User: A valine near the start of a helix, just past a loop with two glycines, marks this site on a Pseudonocardiaceae RelE/ParE family toxin from a type II toxin-antitoxin system.

The target is: MRQPIWRYYEAPGGGQTAAREIAKELGGDVRLVAKLAGLQDRITSGETLPRDCTPLGDGLVEARLSVQRNEWRLFYAVREDGLVLLALCFAAKKSQTIPRMIKQARKRLAEWDRRV

My starting nanobody is: DVQLVESGGGLVQPGGSLRLSCAASGRTISNSIVGWFRQAPGKEREFVVAIYRGIIVYDAVSLEGRFTISRDNAKNTVYLQINSLRPEDTAVYYCASLEPTSSGSSIETADYDYWGQGTLVTVSS

Co-folded model of the target and the binder:
Amino acid sequence: MRQPIWRYYEAPGGGQTAAREIAKELGGDVRLVAKLAGLQDRITSGETLPRDCTPLGDGLVEARLSVQRNEWRLFYAVREDGLVLLALCFAAKKSQTIPRMIKQARKRLAEWDRRV
Amino acid sequence: DVQLVESGGGLVQPGGSLRLSCAASGRTISNSIVGWFRQAPGKEREFVVAIYRGIIVYDAVSLEGRFTISRDNAKNTVYLQINSLRPEDTAVYYCASLEPTSSGSSIETADYDYWGQGTLVTVSS
């Protein structure tokens, strides 16, 4: 059975991109890079841990990354009949940022879905 | 230990493209962070892009659309595709590798353990 692949959201015209946002948030920190790669690998293989992911409906999923006392969230969607894992948003968890990130992720996903 | 050899540099016209290669020997680099750096005449060596498994790290948004990193683990090689070349991209391009430990930075020159000798990219003005 084929494993899904990760794709990263890019706005039409090449503007805001999830890959750039991830890169800025990671800051090149080796530990963060390795931990995010591990989380993505577990999602790809279907071997997620209990705290890794929370489904949010309509294929949107919240994935959690913790390093020491700090937390990040990766919002992604499952698309193309399970063959694509679309990274939509990534940011450090701070007070009251999660609803805003979910709203942005749903907006990006709606835009992606209109590209038929 | 690992040896890194860059290739693919040369003289190109503005708007052109080049594909640089970083071939590794002595050890597989599939479990290493591999970065590309560049050093323009009279400037400090600067981070361009790095790859670790499925994670790509860019320094600046303007480079993201023009620089594409990839790896071929079967050939133990990392590639840098440079598109829409500009005169300011003229530099010696270096490949480097870093073993992912508990700390460090993939954008800092000082944290990379192994370095190639560089390949020159010249974009005519």

How do they meet?

Model: Every structure and effect described here rests on computational prediction, not measurement. Numbering is sequential along each chain, with no antibody scheme. That valine is target Val30, whose backbone hydrogen bonds to the binder's CDR3. CDR2 lies against target Val33, Ala34, Leu36 and Ala37, and binder Arg53 forms a salt bridge with target Asp41.

User: Is V57I a gain-of-affinity mutation?

Model: No, predicted affinity is about unchanged. Valine and isoleucine at this CDR2 position both rest on target Val33, so the extra carbon seems to add little. The starting design remains the parent, on which the next candidate is built.

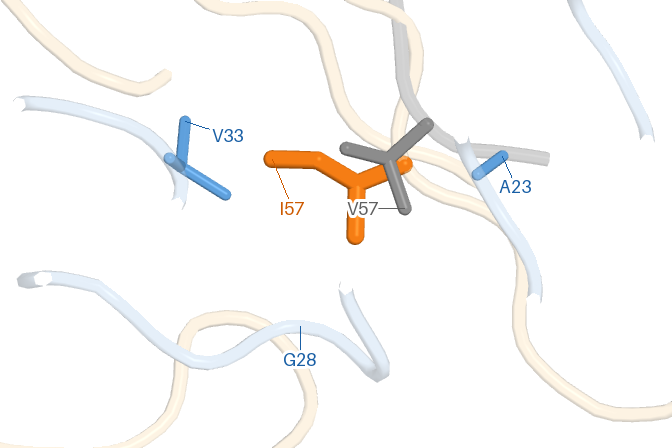
V57I, with the old side chain in gray, the new one in orange, and target Ala23, Gly28 and Val33 in blue. The close-ups each come from a single predicted structure, whose polar contacts are dashed; the text goes by what most predictions agree on, which may be fewer bonds.

User: Would I107Y make a stronger or weaker binder?

Model: Stronger, by prediction. Ile107 in CDR3 only grazes target Gly27 and Gly28, whereas tyrosine lies against both. Glycines leave their backbone exposed, which probably suits a flat ring. This candidate becomes the parent.

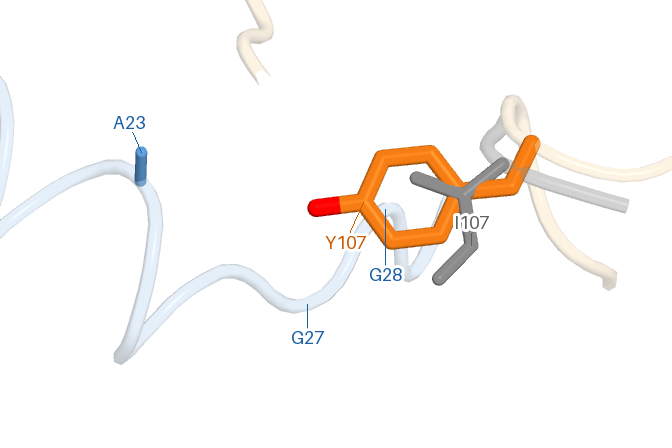
I107Y with target Ala23, Gly27 and Gly28.

User: Would ordering G104I give me a better binder than I have now?

Model: No, a far worse one is expected. Gly104 in CDR3 makes the backbone hydrogen bond to target Val30. With isoleucine, the binder cannot be placed reliably, so there are no new contacts to read. The loop may need glycine's small size or flexibility.

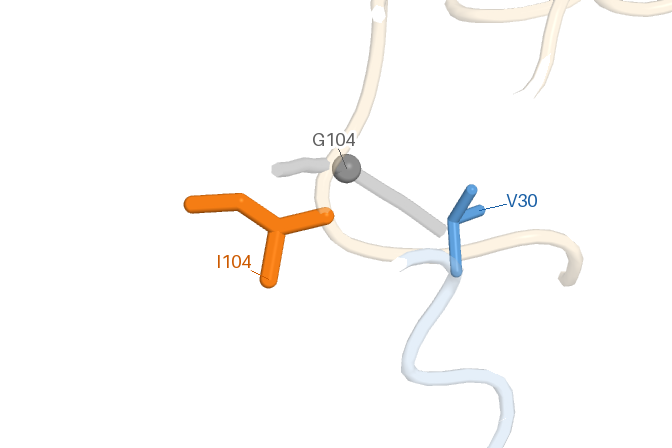
G104I with target Val30.

User: With Tyr107 in the binder, does V57I gain affinity?

Model: No, computed affinity again stays about level. Either side chain contacts target Val33, and the parent keeps its valine.

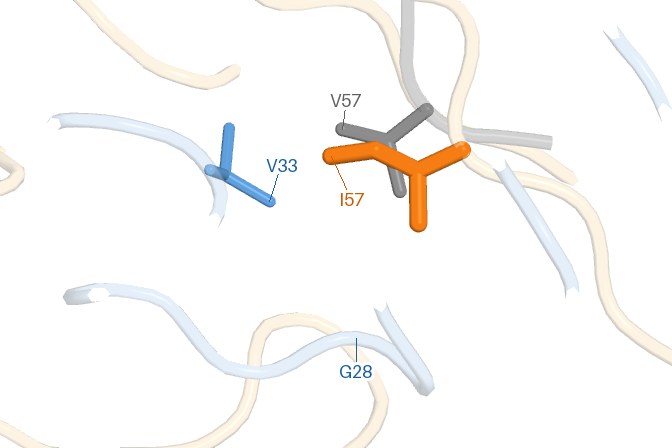
V57I with target Gly28 and Val33.

User: If Y52R were made, would you call the result stronger or weaker?

Model: Much weaker, as modelled. Tyr52 in CDR2 covers target Val33, Ala34 and Ala37, while the arginine candidate has no dependable binding arrangement. Trading an aromatic ring for a flexible, charged chain probably suits this nonpolar helix face poorly.

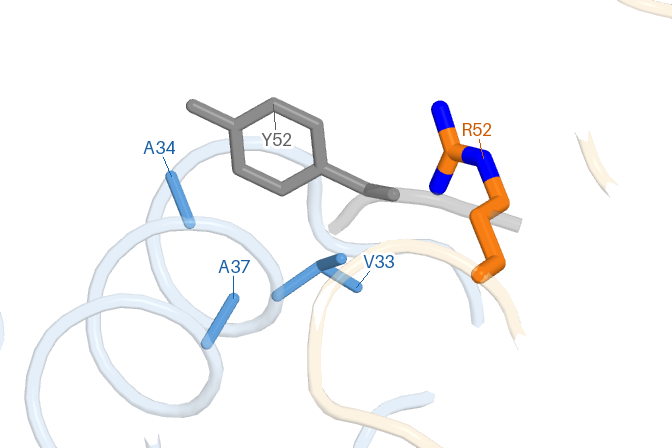
Y52R with target Val33, Ala34 and Ala37.

User: Would V57R be a better binder to order?

Model: No, it is predicted to be far worse. Binder Val57 rests on target Val33, and arginine leaves the docking uncertain. Since isoleucine is tolerated, the likely trouble is charge or much greater length.

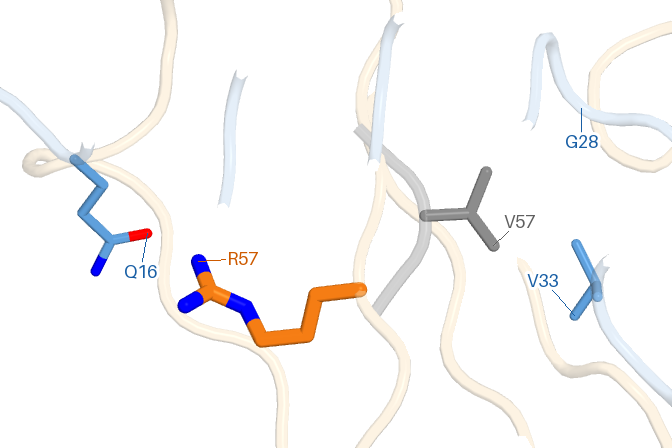
V57R laid onto the earlier design's pose, with target Gln16, Gly28 and Val33.

User: Does Y52N improve affinity?

Model: No, it sharply reduces predicted affinity, and no trustworthy complex emerges. Short, polar asparagine presumably cannot replace the ring over target Val33, Ala34 and Ala37. As with arginine, the loss of a broad hydrophobic surface could explain it.

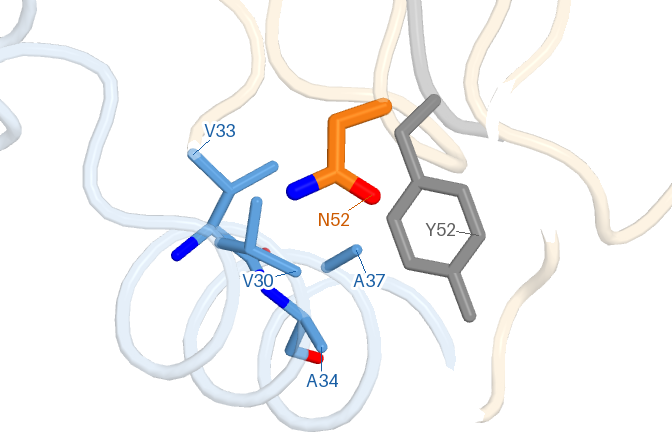
Y52N laid onto the earlier design's pose, with target Val30, Val33, Ala34 and Ala37.

User: Is the binder stronger or weaker with G54T?

Model: Stronger, in the prediction. Gly54 in CDR2 scarcely reaches target Tyr8 and Gln40. Threonine sits against Tyr8, on a target strand, and hydrogen bonds to it, apparently filling a gap with a small polar group. The new parent carries I107Y+G54T.

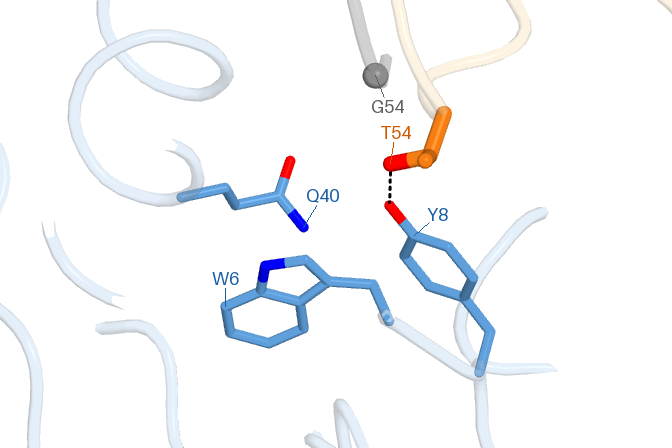
G54T with target Trp6, Tyr8 and Gln40.

User: Would ordering T54K improve on that?

Model: No, expect a far worse binder. Lysine only brushes target Tyr8, giving up threonine's hydrogen bond and close fit, and binder Arg53 loses its contact with target Ala37. A long, charged chain seems ill suited to this space.

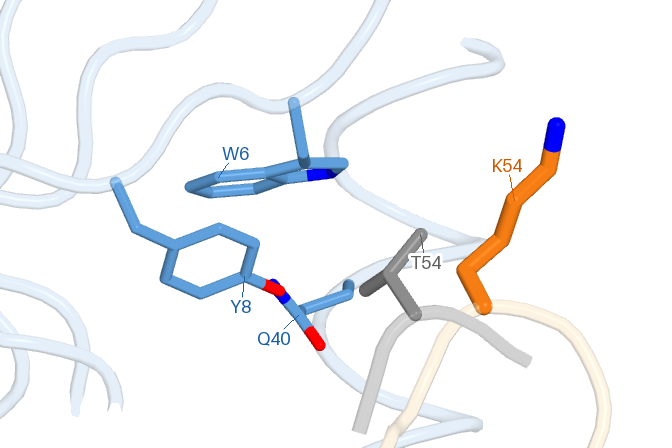
T54K with target Trp6, Tyr8 and Gln40.

User: Is G104R a gain-of-affinity mutation?

Model: No, computed affinity falls steeply. Arginine keeps glycine's backbone hydrogen bond to target Val30 and even adds packing there, so the contacts do not explain the drop.

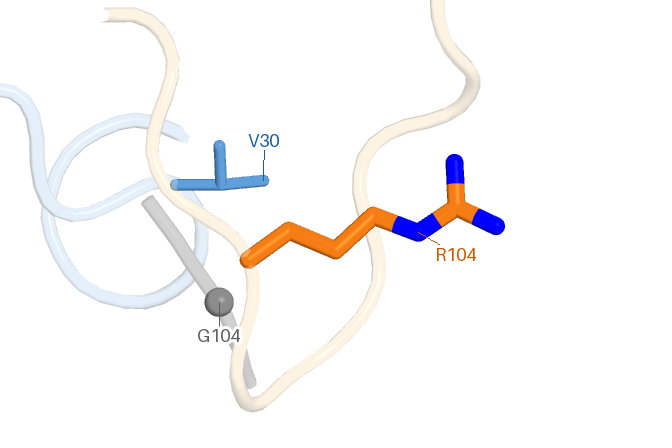
G104R with target Val30.

User: Would you call L98F stronger or weaker?

Model: Weaker, by prediction. Leu98 in CDR3 lightly touches target Val30. Phenylalanine presses closer, but binder Arg53 no longer rests on target Ala37. The larger ring may gain one contact by disturbing the fit elsewhere.

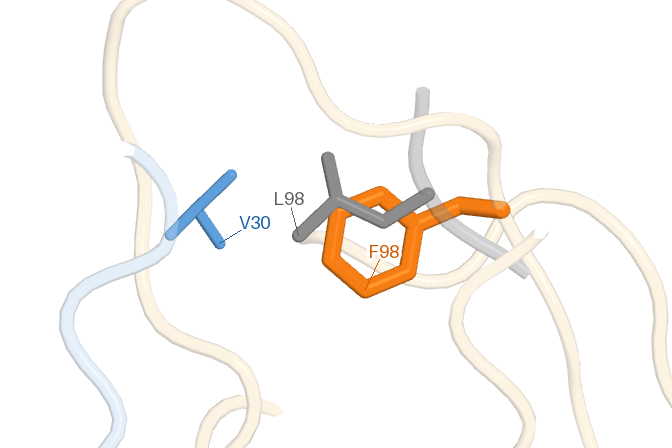
L98F with target Val30.

User: Would I get a better binder with I55P?

Model: No, a far worse one, as modelled. Ile55 in CDR2 nestles against target Val33, Leu36 and Ala37, whereas proline meets target Tyr8 instead. Binder Tyr52 also loses target Ala34, and binder Thr54 loses its hydrogen bond to Tyr8. Proline probably both removes a hydrophobic anchor and reshapes the loop.

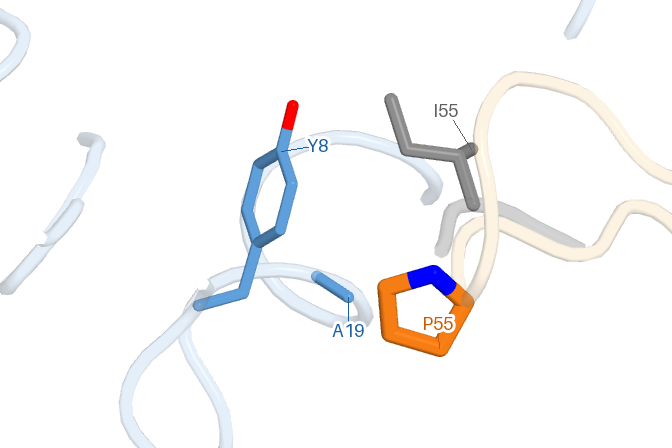
I55P, with the old binder laid onto the new pose, beside target Tyr8 and Ala19.

User: Does S105T raise affinity?

Model: No, it lowers predicted affinity. Serine and threonine at this CDR3 position both make only glancing contact with target Gly28 and Val30, which leaves the loss unexplained.

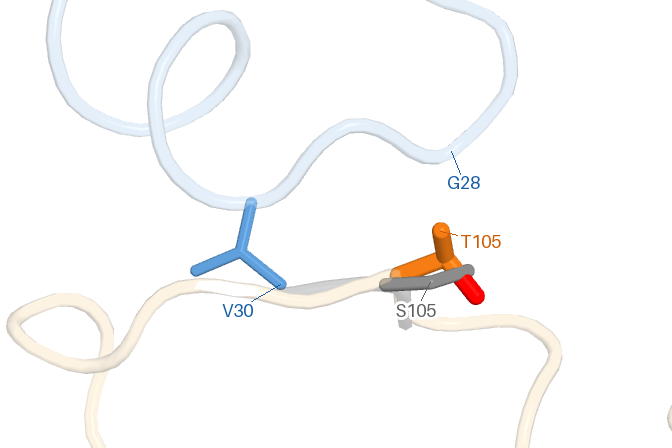
S105T with target Gly28 and Val30.

User: If G104Q were made, would binding be stronger or weaker?

Model: Weaker, as computed. Glutamine retains the backbone hydrogen bond to target Val30 and adds packing against it. Binder Tyr107 gains a hydrogen bond to the backbone of target Gly28, while binder Arg53 loses target Ala37. With hydrophobic, charged and neutral polar replacements all faring worse, glycine's compactness or backbone freedom may be what matters.

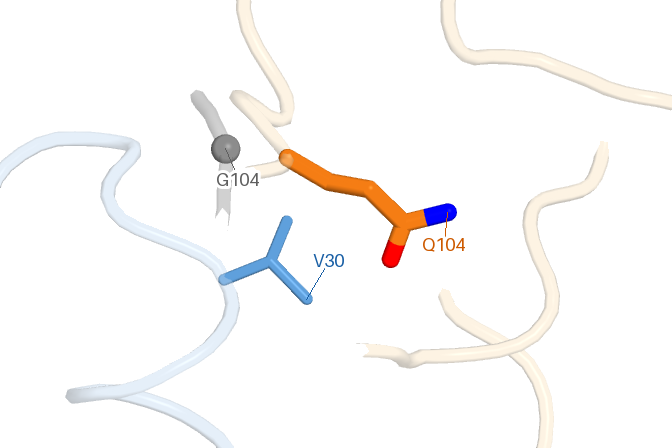
G104Q with target Val30.

User: Would ordering S106L give me a better binder?

Model: Yes, a better one is predicted. Ser106 in CDR3 lies against target Gly28 and hydrogen bonds to its backbone through both main chain and side chain. Leucine gives up the side-chain bond, keeps the rest and reaches target Val30. Elsewhere, binder Val57 takes over from binder Tyr58 against target Ala23, and binder Tyr52 loses target Ala34. The added hydrophobic contact plausibly outweighs the losses. S106L joins the parent.

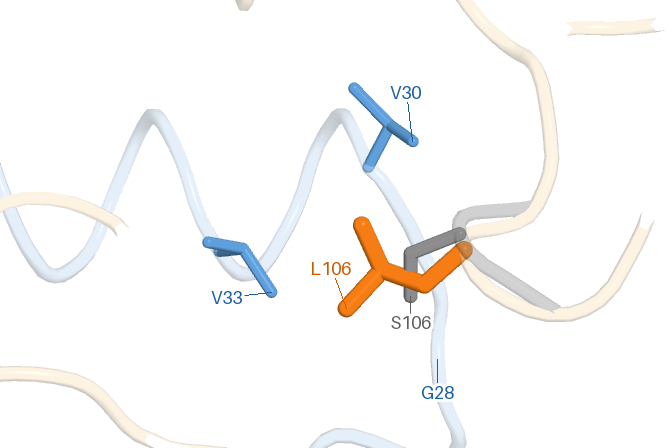
S106L with target Gly28, Val30 and Val33.

User: On this parent, does G104R gain affinity?

Model: No, it reduces modelled affinity here too. Arginine again preserves the backbone hydrogen bond and leans on target Val30. The contacts show no cause, though the result fits a loop that prefers glycine.

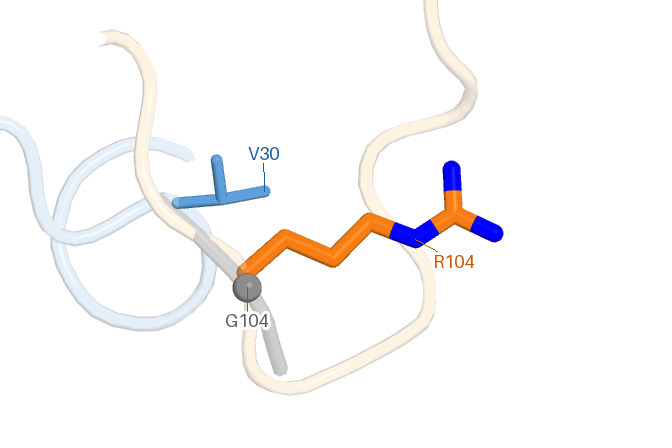
G104R with target Val30.

User: Which design is best overall?

Model: The one carrying G54T+S106L+I107Y, which is predicted to bind far better than the start and has a confidently modelled interface.

Its sequence is: DVQLVESGGGLVQPGGSLRLSCAASGRTISNSIVGWFRQAPGKEREFVVAIYRTIIVYDAVSLEGRFTISRDNAKNTVYLQINSLRPEDTAVYYCASLEPTSSGSLYETADYDYWGQGTLVTVSS

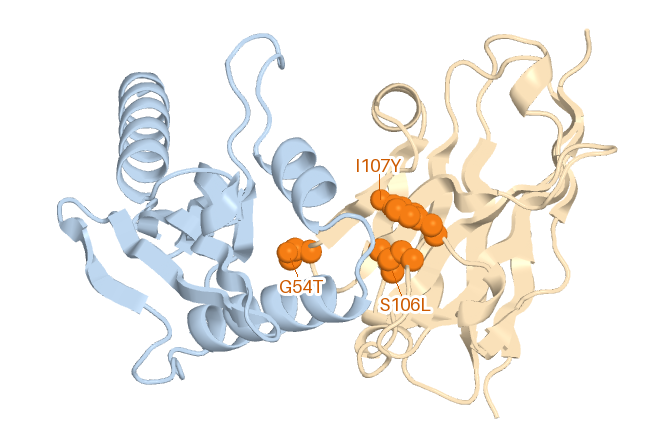
The final complex, with the target in pale blue, the binder in pale orange and the side chains changed by G54T+S106L+I107Y as orange spheres.

User: What does this target want from a binder?

Model: The predictions favor nonpolar cover for the target's helical surface: aromatic Tyr52 and branched Ile55 from the binder over target Val33 and Ala37, and valine or isoleucine at binder position 57. Polar contacts border that patch, with small binder Thr54 hydrogen bonding to target Tyr8. Binder Arg53 and framework Glu64 form salt bridges with target Asp41 and Arg20, respectively, though no candidate tests them.

In CDR3, they favor backbone hydrogen bonds from Gly104 to target Val30 and from Leu106 to target Gly28. The leucine side chain adds hydrophobic contact with Val30, and an aromatic ring at binder position 107 covers the target's glycine pair.

They disfavor replacing binder Gly104, putting arginine at binder position 52 or 57, and using asparagine at 52, lysine at 54 or proline at 55. Extra bulk from L98F or S105T also lowers predicted binding, even where it adds contact.